Changing a minibinder against a PadR domain protein

The binder covers a mostly helical surface, bordered by loops and strands, on a transcription regulator PadR N-terminal domain-containing protein from Acidobacteriota. This surface mixes glycines and alanines with tyrosines and leucines, and carries several charged residues, chiefly arginines.

The target sequence is: MPAAEDDPTAFLPLSPPVFHVMVSLADRDRHGYAIIKEVAERTGGAQRLGAGTLYAILKRLLDDGLIAEVPGAHAEADDQRRRYYRLTPLGRRVARVEVDRLERAVASARSSRLFGRTRSA

The starting design, a 68-residue minibinder, is: SREEMERRARREYEIIRREYPEYADEFRRDLEVIREFILSRGGDLEEFNEAVELLIDEVKERAREAAQ

Predicted complex (target, then binder):
């Protein structure tokens, strides 16, 4: 039971939209629309989240403890209705381990006949 | 309330079904996801309405892109 909360590999693999949502929260807390915007900007438009997809991802990440709602951070009238989200320490570890997994997958593919590789001694 | 959100969702779905029928099934499913999420976090109708407007804007943008 305690090991599952400390084992980031239990959450892998991440789908691309889930991964990018988590990365979007690495630098700052964001509300839902800001997450959509940041993911699109970081991916050069390749990943454009729909609102329904975003909310489904947020629910999963909250349930898994990979993000948290930011308590009491937004007391202004407009901000009272917006929920901000934060990547948890576990969420940061999961995102980093996913990067490592993706790097290994890329290295494997690059050593294949998909790419002209020179045989080394 | 859930009842108010469901009434707003039905109203918008009927509009989308009429004007953008090819997006209607996905729109309805997304509304359900959004409603349940907002209710689970203690959100209100105003928060739901903001998310609904984003979803409507997405449908319109997709329809414009498909028509080009």
């Amino acid at each position: 039971m305690p090991a599952a909360e400390d084992d980031p590999t239990a959450f892998l693999p991440l789908s691309p939209p889930v991964f990018h949502v988590m990365v979007s929260l690495a630098d700052r807390d964001r509300h839902g629309y800001a997450i959509i915007k940041e993911v699109a900007e970081r991916t050069g438009g390749a990943q454009r989240l729909g609102a329904g997809t975003l909310y489904a991802i947020l629910k999963r990440l909250l349930d898994d403890g990979l993000i948290a709602e930011v308590p009491g951070a937004h007391a202004e009238a407009d901000d009272q209705r917006r929920r901000y989200y934060r990547l948890t320490p576990l969420g940061r570890r999961v995102a980093r381990v996913e990067v490592d997994r993706l790097e290994r997958a890329v290295a494997s593919a690059r050593s294949s006949r998909l790419f002209g590789r020179t045989r080394s001694a | 309330s859930r009842e108010e959100m469901e009434r707003r969702a039905r109203r918008e779905y009927e509009i989308i079904r009429r004007e953008y029928p090819e997006y209607a099934d996905e729109f309805r499913r997304d509304l359900e996801v959004i409603r349940e999420f907002i209710l689970s976090r203690g959100g209100d109708l105003e928060e739901f309405n903001e998310a609904v407007e984003l979803l409507i804007d997405e449908v319109k943008e997709r329809a414009r892109e498909a028509a080009q």

All structures and binding effects described here are computed, and none is an experimental measurement. The binder meets the target with its second and third helices. Each candidate is made from the template, meaning the best design so far.

We begin with V33I in helix 2, where the valine rests on target Y55 and A56. Predicted affinity after V33I stands about level with that of the template, which stays as it is. The isoleucine lies against target G52 instead, apparently trading contacts with no net gain.

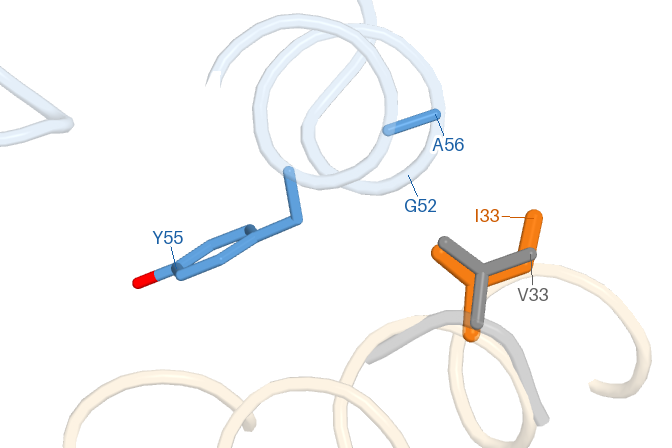
V33I beside target G52, Y55 and A56, with the old side chain gray, the new one orange and target residues blue. Here and below, any dashes link polar atoms that lie close in one sampled model; the discussion ignores those that don't recur across predictions.

D30E lengthens a helix 2 aspartate that sits against target G52. The change is predicted to be unfavorable. The complex cannot be modelled with confidence, so crowding by the longer side chain is only a guess.

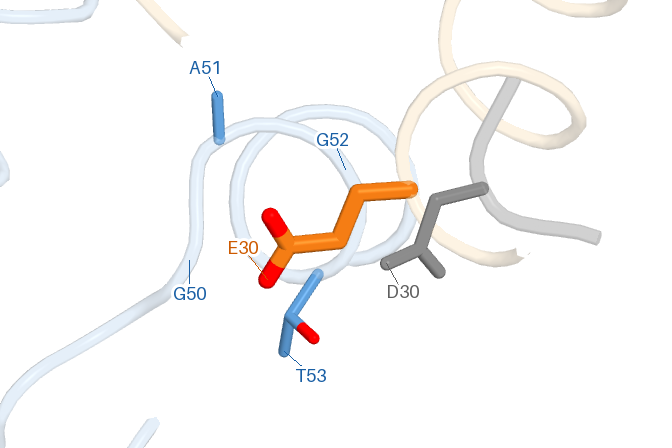
D30E with target G50, A51, G52 and T53.

R41Q replaces a helix 2 arginine that touches target L62, forms a salt bridge with target E69 and makes a backbone hydrogen bond to target R83. After R41Q, predicted affinity is lower. No reliable pose emerges, but a shorter, neutral glutamine cannot keep the salt bridge, which may explain the loss.

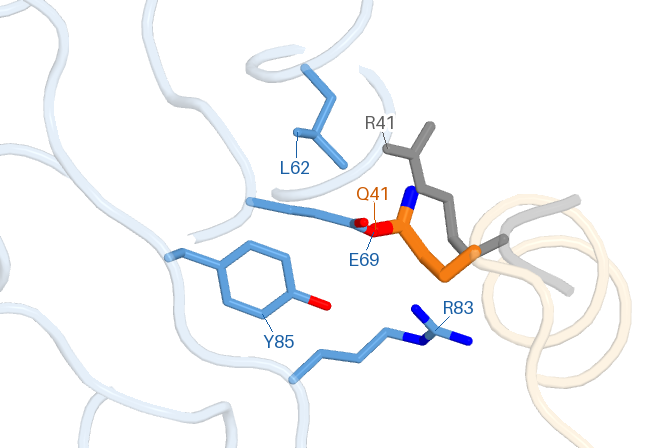
R41Q laid onto the earlier design's pose, with target L62, E69, R83 and Y85.

G42Y puts a ring on a loop glycine that only grazes target R83. Predicted affinity after G42Y falls below the template's. The binder's placement is uncertain; its loop may need glycine's flexibility or small size.

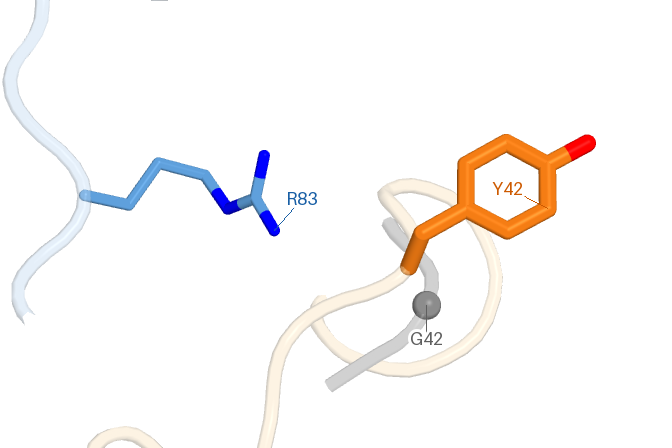
G42Y near target R83.

A51P+L55A+D57E alters helix 3, where binder A51 touches target Y55, binder L55 touches target A51, and binder D57 has no steady partner. The combination is predicted to be strongly favorable and becomes the template. Binder P51 still meets target Y55, binder A55 just brushes target A51, and binder E57 remains unengaged. Binder E50 now reaches target R82. Proline's rigid ring and the smaller alanine may reseat the helix, though this candidate cannot separate their effects.

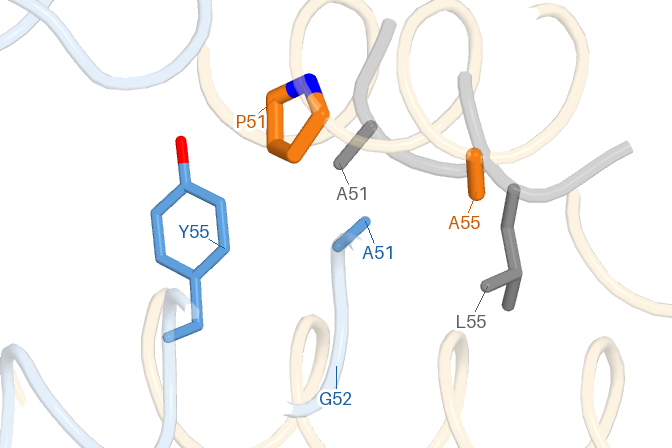
A51P+L55A with target A51, G52 and Y55.

R41M+P51Q+E58I replaces the arginine paired with target E69, the proline on target Y55, and a helix 3 glutamate that skims target L49 and G50. After these changes, predicted affinity is lower. Binder M41 contacts target R83, binder Q51 hydrogen-bonds to target Y55, and binder I58 lies on target Y33, I36 and A51. These gains seem not to repay losing the proline, the salt bridge and binder E50's contact with target R82.

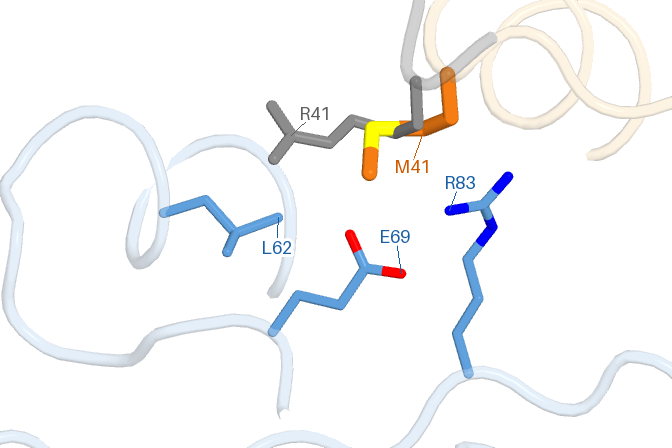
R41M with target L62, E69 and R83.

V33I returns on the present template, where the valine touches target G52, Y55 and A56. Predicted affinity after V33I stands above the template's, and the change is carried forward. The isoleucine contacts target G52 and A56, while binder E46 leaves target R81. The contacts do not explain the gain, but the earlier helix 3 changes may let a larger side chain fit better over these small residues. A change's value can depend on its background.

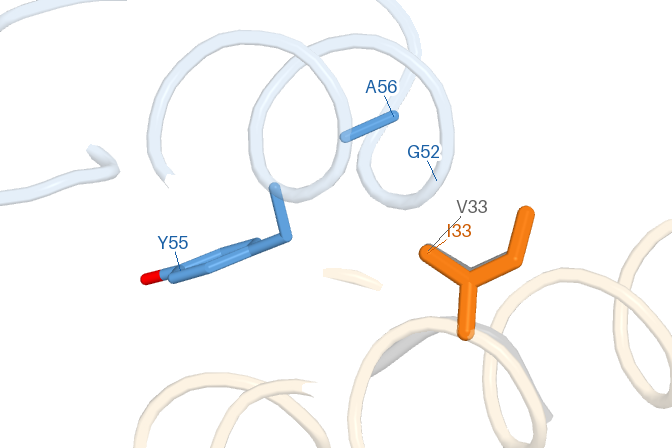
V33I with target G52, Y55 and A56.

P51K exchanges the proline on target Y55 for a long, charged side chain. The prediction is strongly unfavorable. Lysine still touches target Y55, and binder L54 joins it there. Contact alone seems insufficient, and proline's shape or backbone restraint may be what matters.

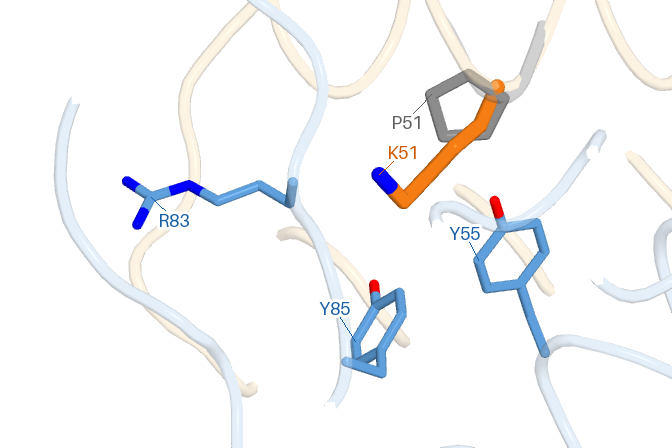
P51K with target Y55, R83 and Y85.

R41E+E50D+E58K changes the binder's partners for target L62 and E69, for target R82, and for target G50 and the A51 backbone, respectively. After these changes, predicted affinity is far lower. There is no trustworthy pose, but the charge reversals could set binder E41 against target E69 and binder K58 near target R48.

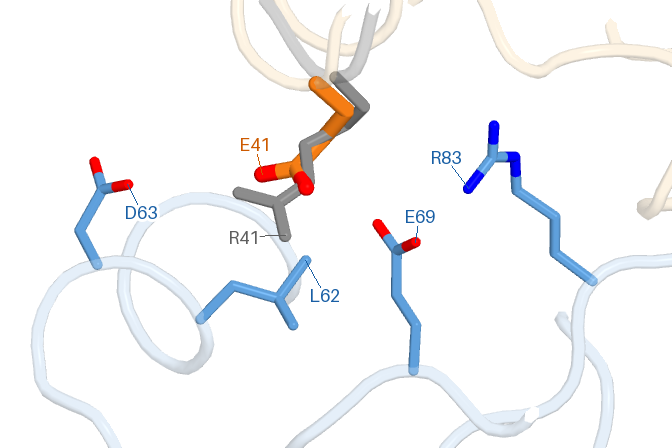
R41E laid onto the earlier design's pose, with target L62, D63, E69 and R83.

E50M replaces the glutamate lying against target R82 with a nonpolar side chain. Predicted affinity after E50M stands far below the template's. The binder cannot be placed confidently. An acid plausibly suits this position because the facing target loop carries R81, R82 and R83.

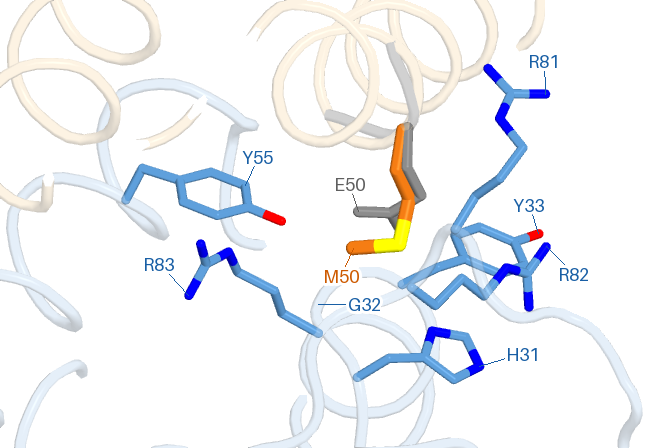
E50M laid onto the earlier design's pose, with target residues including Y33, Y55, R81, R82 and R83.

P51A restores the original alanine in place of the proline on target Y55. The reversal is predicted to be strongly unfavorable. Alanine keeps that contact, suggesting again that proline supplies a particular fit or backbone geometry. This candidate isolates the proline's value in the current template, leaving open what L55A and D57E contribute.

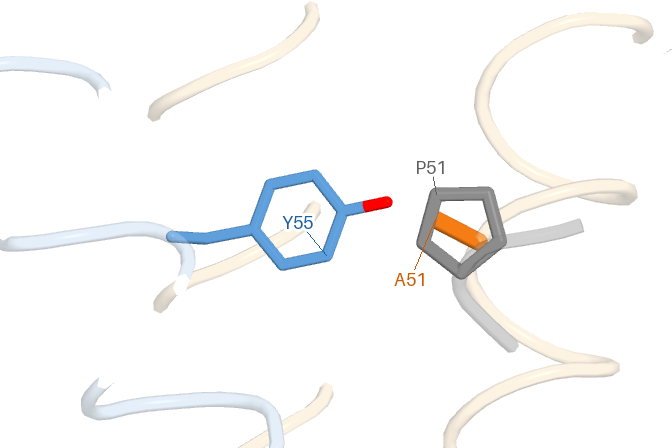
P51A beside target Y55.

D30Q makes the aspartate on target G52 longer and neutral. After D30Q, predicted affinity is far lower. Glutamine still touches target G52, and binder I34 gains target A51 and G52. However, binder L54 loses target I36 and A51, and binder E58 loses target G50. Taken with D30E, this suggests that extra length here disturbs how the helices sit, whatever the charge.

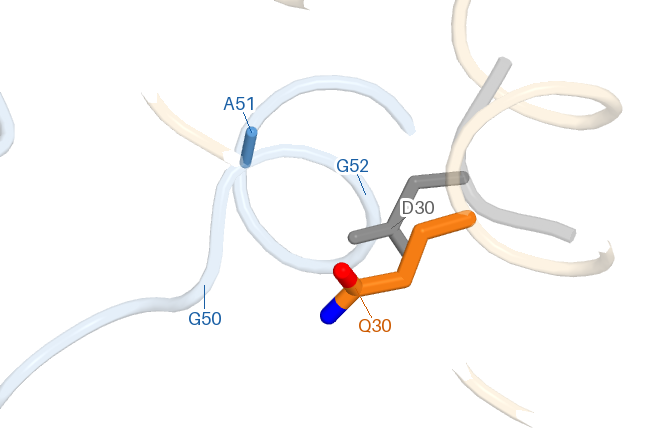
D30Q with target G50, A51 and G52.

L54V shortens a helix 3 leucine that touches target Y33, I36 and A51. Predicted affinity after L54V exceeds the template's, so this candidate becomes the template. Valine meets target G32, Y33 and Y55, while binder D30 gains target A51 and binder E57 gains target Y33. Binder F37 loses target Y85, and binder E58 loses its hydrogen bond to the target A51 backbone. The compact side chain may let the helix settle closer around target G32 and Y33.

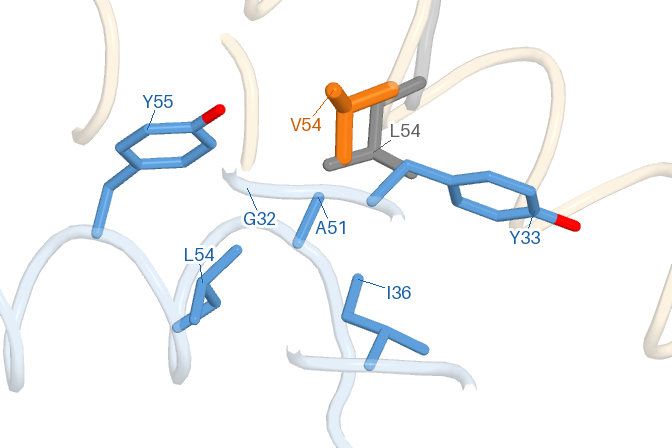
Binder change L54V with target G32, Y33, I36, A51, L54 and Y55.

I38M changes a helix 2 isoleucine that scarcely reaches target R83. The predicted effect is unfavorable. Methionine contacts target Y55 and R83, and other links form, including a salt bridge from binder D44 to target R81. Yet binder D30 loses target A51 and its hydrogen bond to the target G52 backbone, and binder V54 loses target Y55. Gains at one end of the site seem to loosen the other.

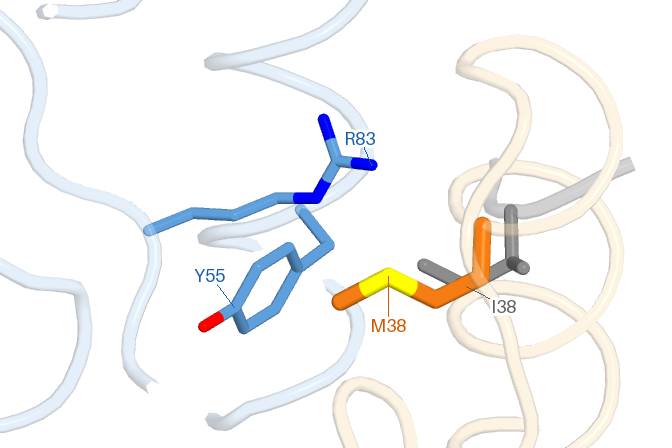
I38M with target Y55 and R83.

S40K replaces a helix 2 serine in slight contact with target K59. After S40K, predicted affinity is far lower. The new lysine sits close to target K59, and binder F37 loses target L58. Repulsion between the positive charges is the likely cause.

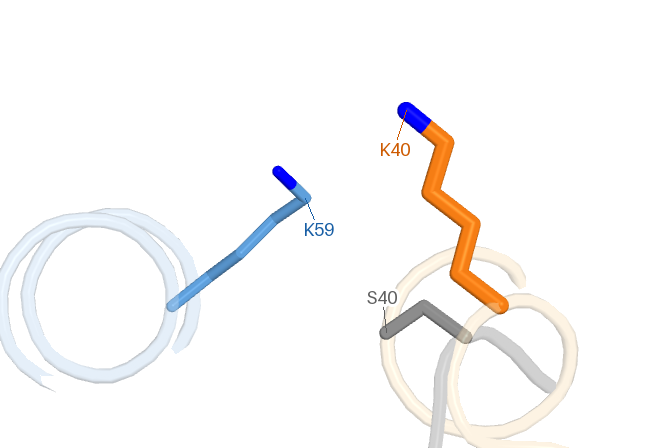
S40K beside target K59.

F37D replaces the helix 2 phenylalanine nestled among target Y55, L58, K59 and L62. It is predicted to be strongly unfavorable. Aspartate retains only target K59, and binder R41 loses its salt bridge, although binder I34 gains target A51. A small acid probably cannot cover this largely nonpolar patch.

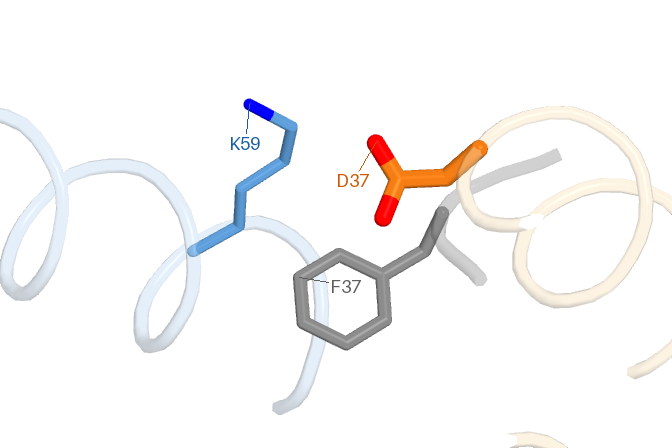
F37D beside target K59, with the old binder laid onto the new pose.

F37I+R41Y+E47W changes that same phenylalanine, the arginine on target L62 and E69, and a helix 3 glutamate against target R83. Predicted affinity after these changes stands far below the template's. Binder I37 touches target Y55, A56 and K59, binder Y41 touches target K59, and binder W47 hardly meets target R83. Binder E50 gains target Y55 as binder I34 loses it, and binder E58 loses target G50. Giving up the target leucines and the salt bridge probably hurts, but no single change can be blamed.

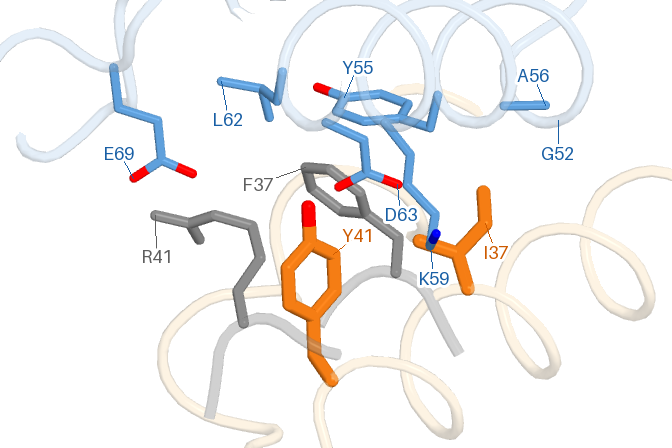
F37I+R41Y with target residues including Y55, A56, K59, L62 and E69.

The best design carries V33I+A51P+L54V+L55A+D57E. It is predicted to bind far better than the start, with a confidently modelled interface.

Its sequence is: SREEMERRARREYEIIRREYPEYADEFRRDLEIIREFILSRGGDLEEFNEPVEVAIEEVKERAREAAQ

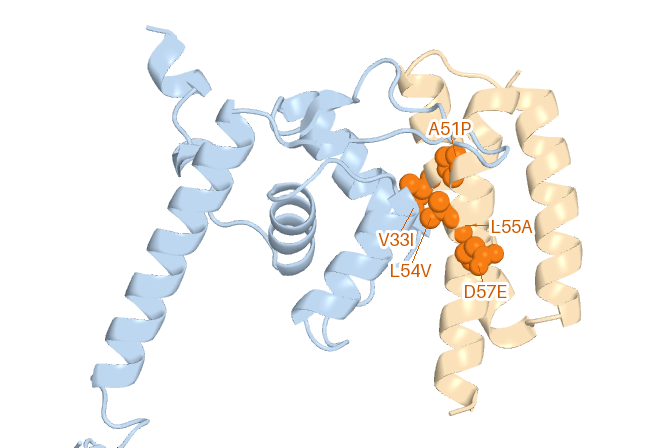
The whole final complex, with the target pale blue, the binder pale orange and side chains that differ from the start as orange spheres.

On binder helix 2, the predictions favor a large nonpolar ring at 37 against target Y55, L58, K59 and L62, and an arginine at 41 to pair with target E69. They favor a short aspartate at 30 against the target G52 backbone and, once helix 3 is changed, isoleucine at 33 over target G52 and A56. On helix 3, they favor glutamate at 50 beside target R82, proline at 51 on target Y55, and a compact valine at 54 against target G32, Y33 and Y55. They disfavor longer side chains at binder position 30, methionine at 38, tyrosine in place of the loop glycine at 42, an acid at 37, and a positive charge at 40 beside target K59.